Changing a nanobody against a polyketide cyclase

The target was a polyketide cyclase from Pseudomonadota: MLPARTFSITIARDWRALYEAIWQPEFFPRWASGLAESDLRREGEYWLADGPEGPIRIRFTPHNDYGVMDHHVDLGEGADVHVPLRIVENGAGAEVMLTMFRQPGMDDERFAADIRWINRDLKALKNLIERGGGLDIGA

The starting nanobody, numbered sequentially and not by an antibody scheme, was: EVQLVESGGGQVETGGSLRLSCQASGSDISYYDMAWFRQRPGKEREFVATIESIGGSTTYGSSVKGRFTISRDNAKSTVYLQMNSLKPEDTAVYYCYADMRFFDSWGQGTQVTVSS

This is the structural model for those sequences.
Amino acid sequence: MLPARTFSITIARDWRALYEAIWQPEFFPRWASGLAESDLRREGEYWLADGPEGPIRIRFTPHNDYGVMDHHVDLGEGADVHVPLRIVENGAGAEVMLTMFRQPGMDDERFAADIRWINRDLKALKNLIERGGGLDIGA
Amino acid sequence: EVQLVESGGGQVETGGSLRLSCQASGSDISYYDMAWFRQRPGKEREFVATIESIGGSTTYGSSVKGRFTISRDNAKSTVYLQMNSLKPEDTAVYYCYADMRFFDSWGQGTQVTVSS
């Protein structure tokens, strides 16, 4: 078992509308800094992103009715990182929850850095959805 | 992999100025938080300054605030540290550092020596 931390943010958008707006793999690079360097390319069951040390393989969760957006990031050398990501109802809005598992050999500085990136990403998602206005609003 | 090479170190008198450069290659540094760290003789590596990838927000260690300025030029893949009002206590090896989620990279360091 690995140490775990769960981070969350409240977004002022109906949770089902939010899920339908952001569940697709192609949307992740718009807010998730770990995917920011390249366009995602589909390869069978996996998606490829360009990483600093070569291609990164990612498995995303298929469309579902439960707000589940978990993904698995293959960093190479046996480092397959599960990133639980869930959207749940919070009244008229949504709560977005991300769990980080502290990987073996991760020192305190890497752990603190990943926490900063996660919180920045969640805030970027909130701003993108709440300030974007027409991102997924039909004309 | 992002690779970082520092330059601009050298010897300078107390009260003088130096500008360090960090040349990056192998990746687009616009996606990275960039930082400078230093290691003074007999001490552990310590934080000097950071500049965020988004918004360009900067943060400084208390011993250098007001004297040092970090900046970045993403088009040239370069990060700078302008060091003013240098003191003998600033003598150290200075390291460039790049960080994003999952990945980080260190430069090899450049020596700064501040003489009395």

All structures and outcomes here are computed predictions, untested by experiment.

Round 1. The E52W/R101I/F102W variant was predicted to bind far less tightly than the starting design, the first reference. The binder's E52 had formed a salt bridge with target R120, while in CDR3, R101 had rested against target W117 and I118, and F102 against target L75. The variant could not be placed reliably, so the costs of the lost charges and added bulk could not be separated.

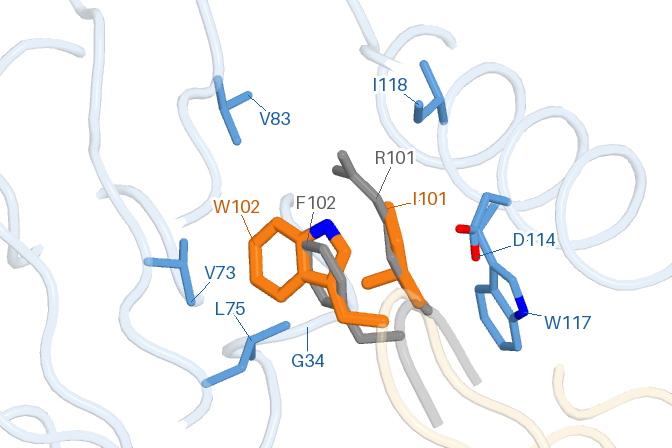
R101I and F102W near target L75, W117 and I118, with old side chains in gray, new ones in orange and target residues in blue. These views use one predicted model apiece and draw its polar contacts as dashes; a bond that most other predictions lack is treated as absent in the text.

Round 2. When Y32Q was introduced into CDR1 of the reference, predicted binding was greatly weakened. The tyrosine had only grazed target E37 and P52, yet glutamine left the model without a dependable pose. Such light contacts did not explain the loss; the ring may have helped shape the binder's own loops.

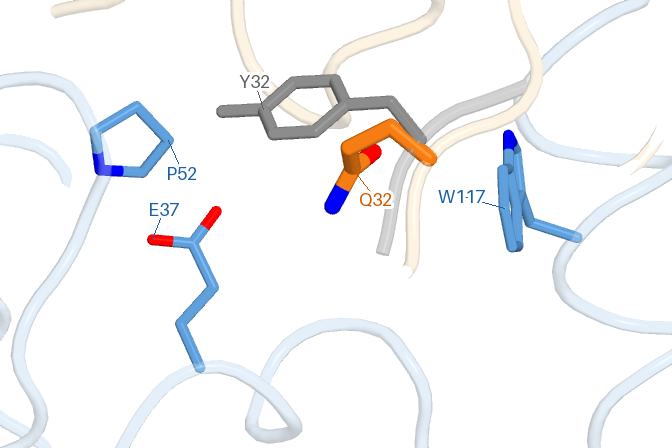
Y32Q, laid onto the earlier pose, with target E37, P52 and W117.

Round 3. Variant S53T/D99G/M100R showed a gain in predicted affinity and became the reference. In CDR3, G99 gave up the aspartate's salt bridge to target R110 and hydrogen bond to target W117. R100 kept the methionine's contact with W117 and added a salt bridge to target E37 and hydrogen bonds to the backbone of target S33 and G34. Arginine suits such a site, with a long stem to lie against a ring and a charged tip to donate hydrogen bonds. In CDR2, T53 settled against W117, and the framework's F37 and R45 reached target E109. The gain belonged to the three changes together.

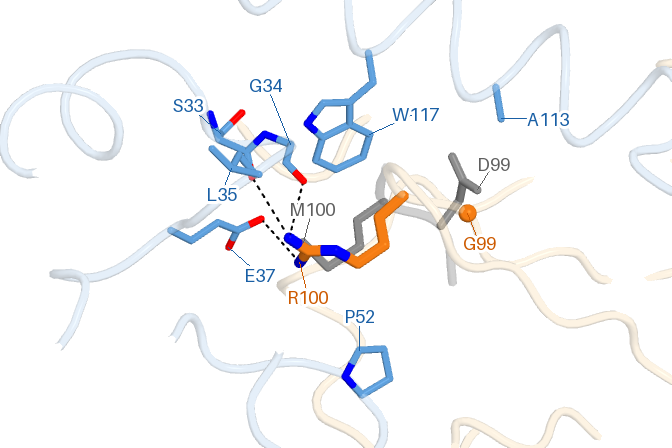
M100R and D99G with target S33, G34, E37, P52 and W117.

Round 4. Y32V was expected to leave the binder holding the target far less tightly. The CDR1 tyrosine had merely brushed target P52, but no trustworthy pose emerged with valine. A small hydrophobic side chain thus served no better than a polar one, again suggesting a structural role for tyrosine.

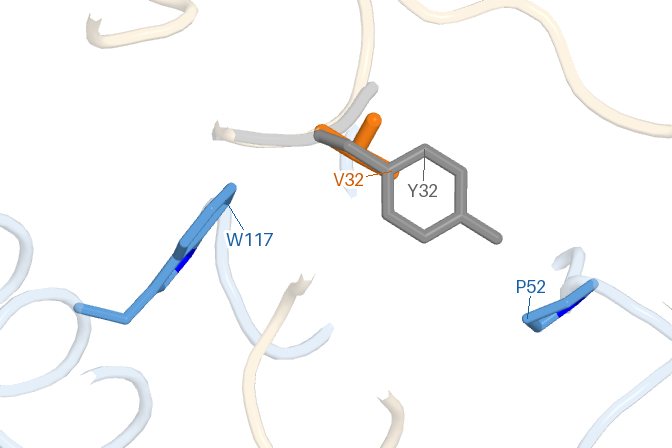
Y32V, laid onto the earlier pose, with target P52 and W117.

Round 5. The E52D/F102L/F103L variant was modelled as binding less tightly than the reference. In CDR2, the shorter D52 lost the salt bridge to target R120. In CDR3, F102 had lain against target V73, L75 and V81, whereas leucine touched V73 and L35; L103 kept the phenylalanine's contacts with target P52, I56 and L75. Poorer filling of this hydrophobic patch may have contributed, though the binder's R45 and R101 also lost salt bridges.

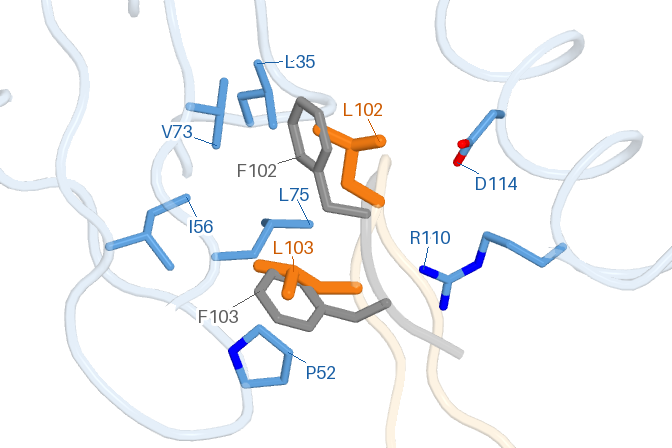
F102L and F103L with target L35, P52, I56, V73 and L75.

Round 6. With Y32F/D33S/F103L introduced, predicted binding was sharply weakened. In CDR1, D33 had leaned on target W117 and paired with target R120, a charge interaction that serine cannot make. The binder also lost the hydroxyl of Y32 and the ring of F103. No reliable pose was found, and no single change could be blamed.

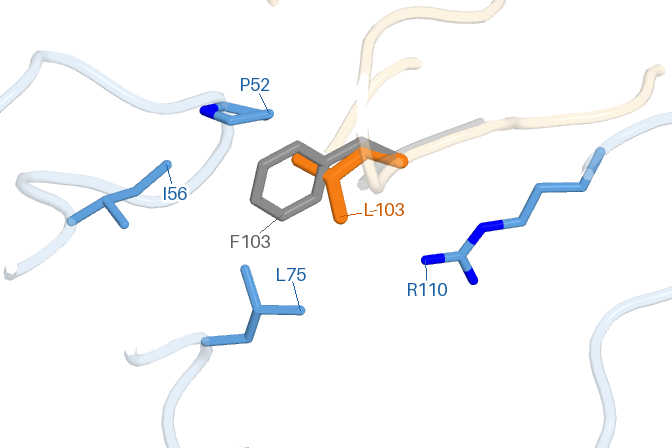
F103L, laid onto the earlier pose, with target P52, I56, L75 and R110.

Round 7. Variant I54K brought a gain in predicted affinity and was carried forward. The CDR2 isoleucine had made no lasting contact, whereas lysine formed a salt bridge with target E37. A long, positive side chain plausibly suited this acidic spot, which the binder's R100 already engaged. The binder's Y31 also picked up target G51.

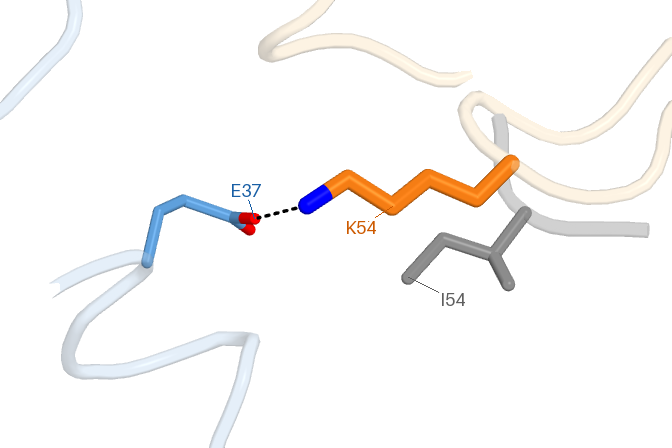
I54K with target E37.

Round 8. R100V/F102M/F103L was expected to leave the binder much more weakly bound. In CDR3, V100 still touched target P52 and W117 but lost the arginine's salt bridge and hydrogen bonds. M102 stayed on the hydrophobic patch, while L103 lost steady contact with the target altogether. Since L103 had held its contacts in round 5, its fit apparently depended on its surroundings.

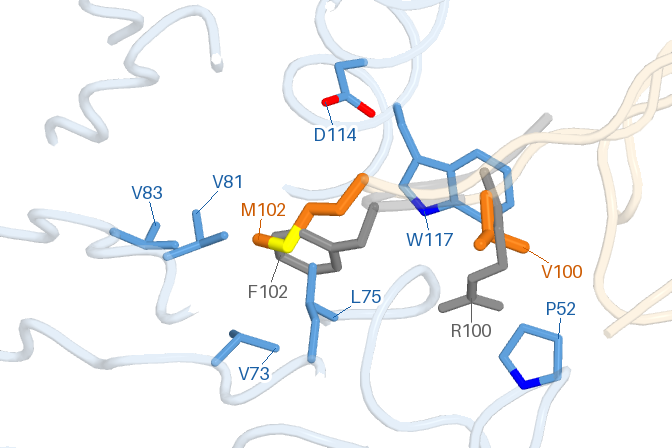
F102M and R100V with target P52, V73, L75, V81 and W117.

Round 9. The Y31F/D33Q/Y97P variant was predicted to bind far less tightly than the reference, and had no dependable pose. The binder's Y31 had contacted target E37, G51 and P52, its D33 had paired with target R120, and its Y97 had touched target A113. Glutamine removed a charge, and proline may have distorted the base of CDR3, but neither was tested alone.

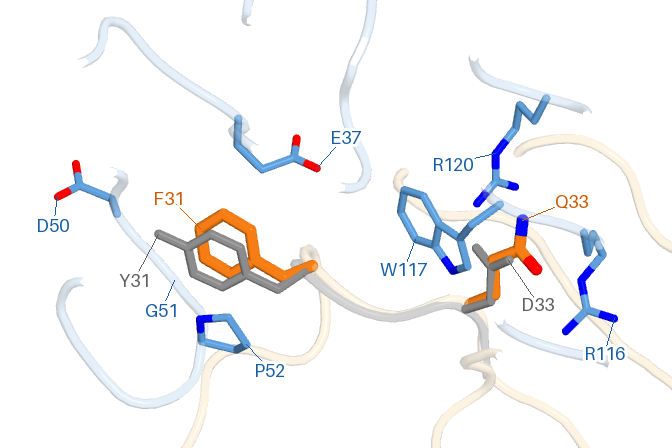
Y31F and D33Q, laid onto the earlier pose, with target E37, G51, P52, W117 and R120.

Round 10. When R100L was introduced into CDR3, computed binding was weakened. Leucine touched target G34 and P52, but the salt bridge to target E37, the hydrogen bonds to the S33 and G34 backbone and the contact with W117 disappeared. The binder's S27 and Y32 took up hydrogen bonds to E37, evidently without compensating. This part of the target seemed to need more than hydrophobic bulk.

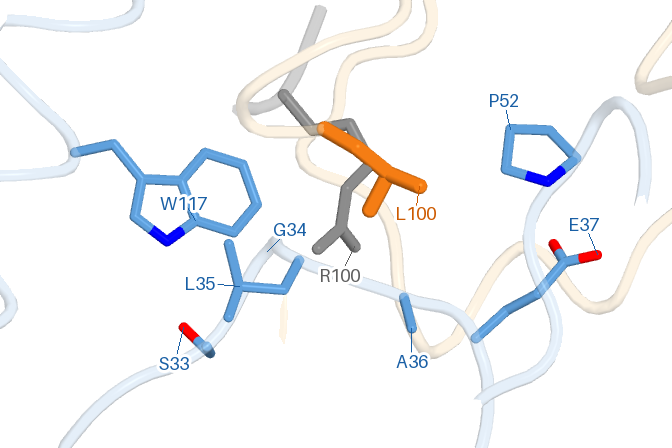
R100L with target S33, G34, E37, P52 and W117.

Round 11. Variant R101L showed a loss in predicted affinity. Like the CDR3 arginine, leucine lay against target G34, D114, W117 and I118, but it could not form the salt bridge to D114. That pointed to the charge as the useful feature, although the binder's S27 and Y31 also lost their hold on target P52.

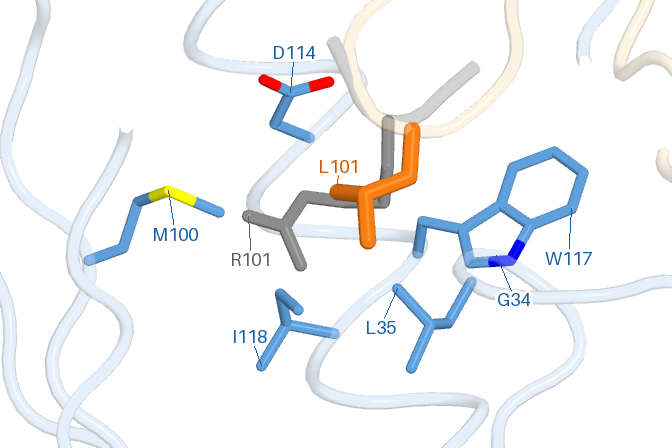
R101L with target G34, D114, W117 and I118.

Round 12. Y31W was expected to leave the binder holding the target more tightly, and the variant became the reference. The CDR1 tyrosine had touched target E37, G51 and P52; tryptophan kept G51 and P52 and extended to D50. Its broader ring probably covered more of this stretch, where glycine leaves the backbone exposed and proline offers a good partner for aromatic rings.

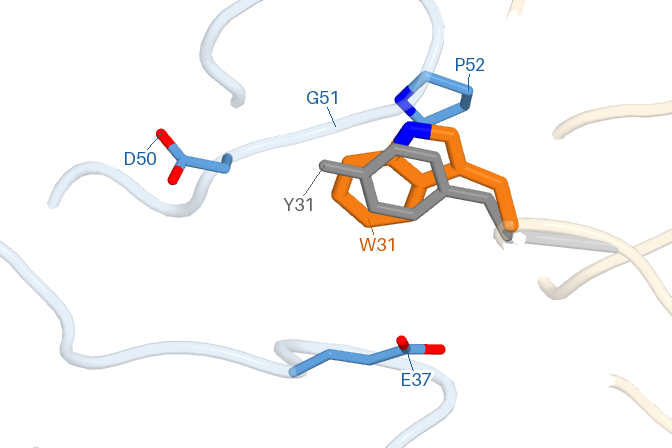
Y31W with target E37, D50, G51 and P52.

Round 13. The T53Q/G56L/S57A variant, changed only in CDR2, was predicted to bind more tightly and replaced the reference. Q53 kept the threonine's contact with target W117, and its longer, amide-tipped side chain added a hydrogen bond to target E37. Binder positions 56 and 57 made no steady contact before or after. The salt bridges from binder E52 to target R120 and from binder K54 to target E37 were lost, so neither appeared indispensable. Q53 supplied the visible new contact, but its share of the gain was not isolated.

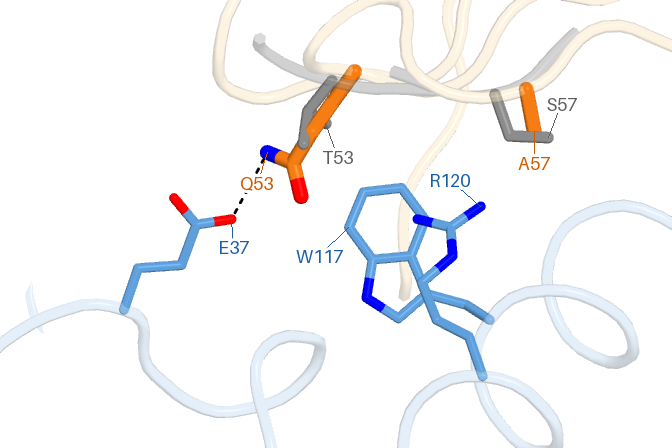
T53Q and S57A with target E37, W117 and R120.

Round 14. When F102D was introduced, predicted binding was drastically weakened and the pose became unreliable. The CDR3 phenylalanine had nestled against target V73, L75 and V81, with its backbone hydrogen-bonded to target R110. Aspartate removed the ring and offered a charge to a hydrophobic patch, where shedding its water would probably have been costly.

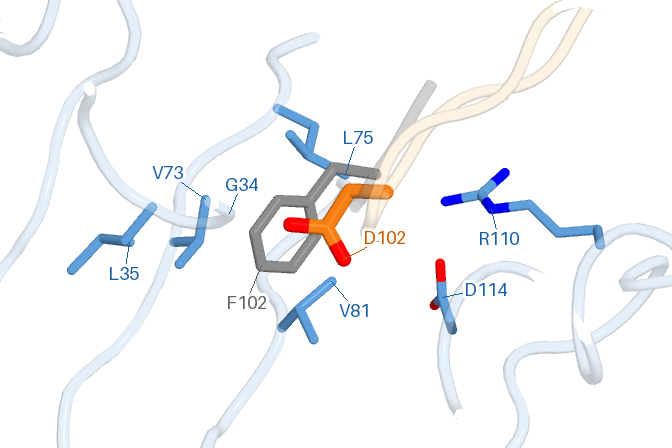
F102D, laid onto the earlier pose, with target V73, L75, V81 and R110.

Round 15. Variant S27G/Y32H/F102Y showed a large loss in predicted affinity. In CDR1, G27 lost the serine's hydrogen bond to the backbone of target P52, H32 left P52 and only skimmed target W117, and W31 came off target D50, G51 and P52. In CDR3, Y102 kept target L75 but lost V73 and V81, perhaps because its hydroxyl suited the patch poorly. With both loops disturbed, the cause could not be narrowed down.

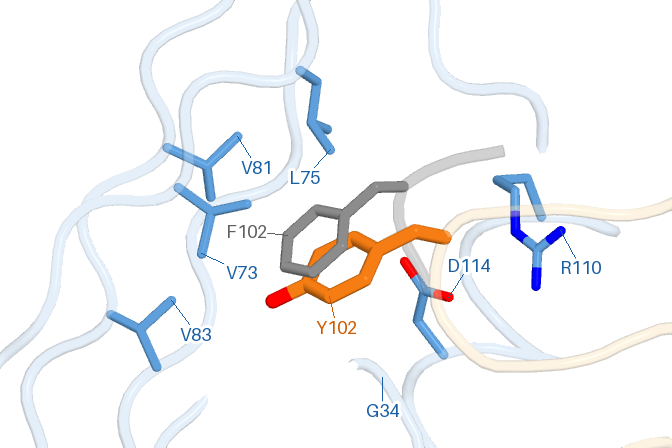
F102Y with target G34, V73, L75, V81 and D114.

Round 16. R100V was expected to leave the binder less tightly bound. Valine retained only target W117, losing the salt bridge to E37, the hydrogen bonds to S33 and G34, and the contact with P52. As with leucine, the likely cause was the missing reach and polar tip. The loss was smaller than in round 8, suggesting that the other CDR3 changes there had added to it.

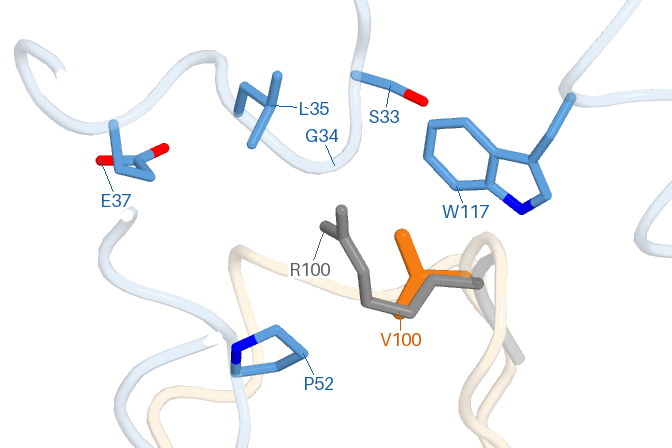
R100V with target S33, G34, E37, P52 and W117.

Round 17. The T50I/G99L/F102N variant was modelled as binding less tightly than the reference. I50 in CDR2 gained contact with target R116, L99 in CDR3 reached target A113, and the binder's D33 and E52 formed salt bridges with target R116 and R120, respectively. However, the small, polar N102 kept only L75 of the hydrophobic patch. That loss may have outweighed the additions, though the changes were not separated.

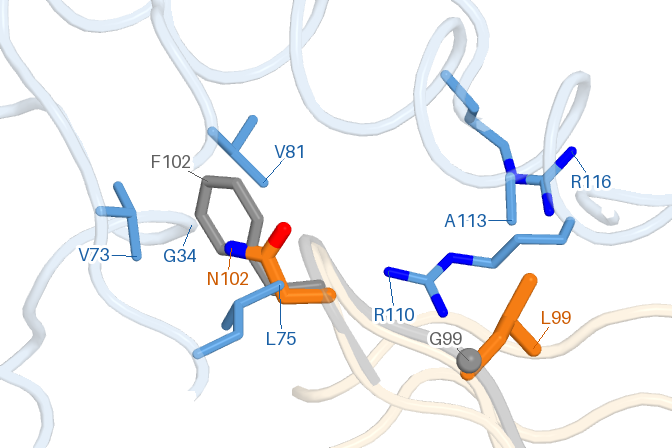
F102N and G99L with target V73, L75, V81, A113 and R116.

Round 18. With W31I/Q53W/G99W introduced, predicted binding was weakened. In CDR1, I31 kept target E37 and P52 but lost D50 and G51. In CDR2, W53 touched target S33 and W117 but gave up the hydrogen bond to E37. In CDR3, W99 contacted target A113 and hydrogen-bonded to its backbone. Together, the new contacts apparently did not repay those surrendered.

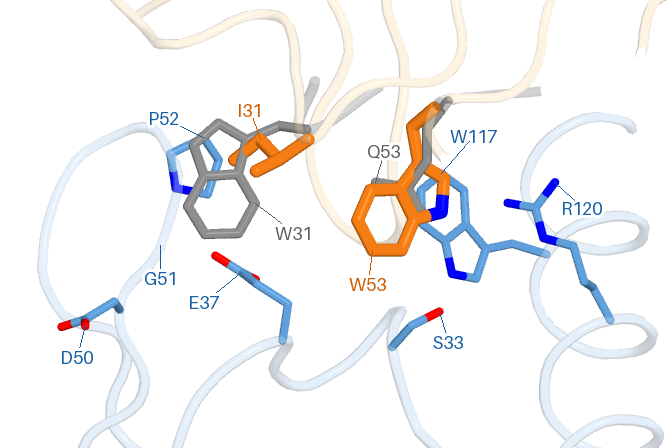
W31I and Q53W with target S33, E37, D50, G51, P52 and W117.

The best design was the reference from round 13, carrying Y31W/S53Q/I54K/G56L/S57A/D99G/M100R. It had a confidently modelled interface and was predicted to bind far better than the start.

Its sequence was: EVQLVESGGGQVETGGSLRLSCQASGSDISWYDMAWFRQRPGKEREFVATIEQKGLATTYGSSVKGRFTISRDNAKSTVYLQMNSLKPEDTAVYYCYAGRRFFDSWGQGTQVTVSS

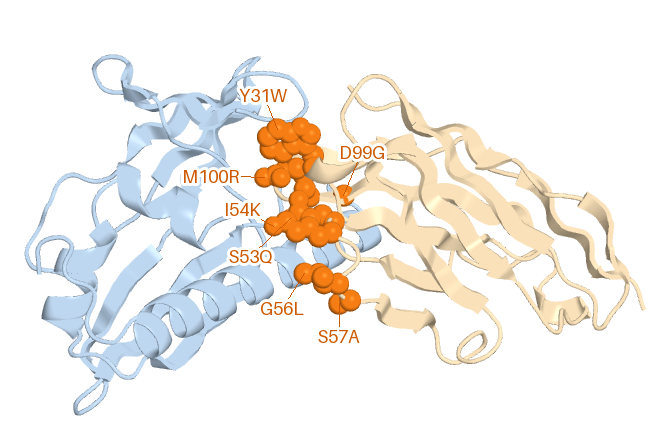
The final complex, with the target in pale blue, the binder in pale orange and side chains that differ from the start as orange spheres.

Against this target, the predictions favored a CDR3 combining positive charge with aromatic rings. Binder position 100 wanted arginine, to reach target E37 and the S33 and G34 backbone while lying against W117, and position 101 wanted arginine to pair with target D114. Phenylalanine at binder position 102 suited the patch of target V73, L75 and V81, and another at 103 covered target P52 and I56, though it was never changed alone.

Around that core, the predictions favored tryptophan at binder position 31, over target D50 to P52, and tyrosine kept at 32 despite its light contact. Near target E37 they favored lysine at binder position 54, although its salt bridge did not persist, and glutamine at 53. Support for that glutamine, for glycine at 99 and for keeping the binder's D33 opposite target R120 came only from combined changes. The predictions argued against swapping either CDR3 arginine for an aliphatic side chain, putting a charged or polar group at binder position 102, or replacing the binder's Y32.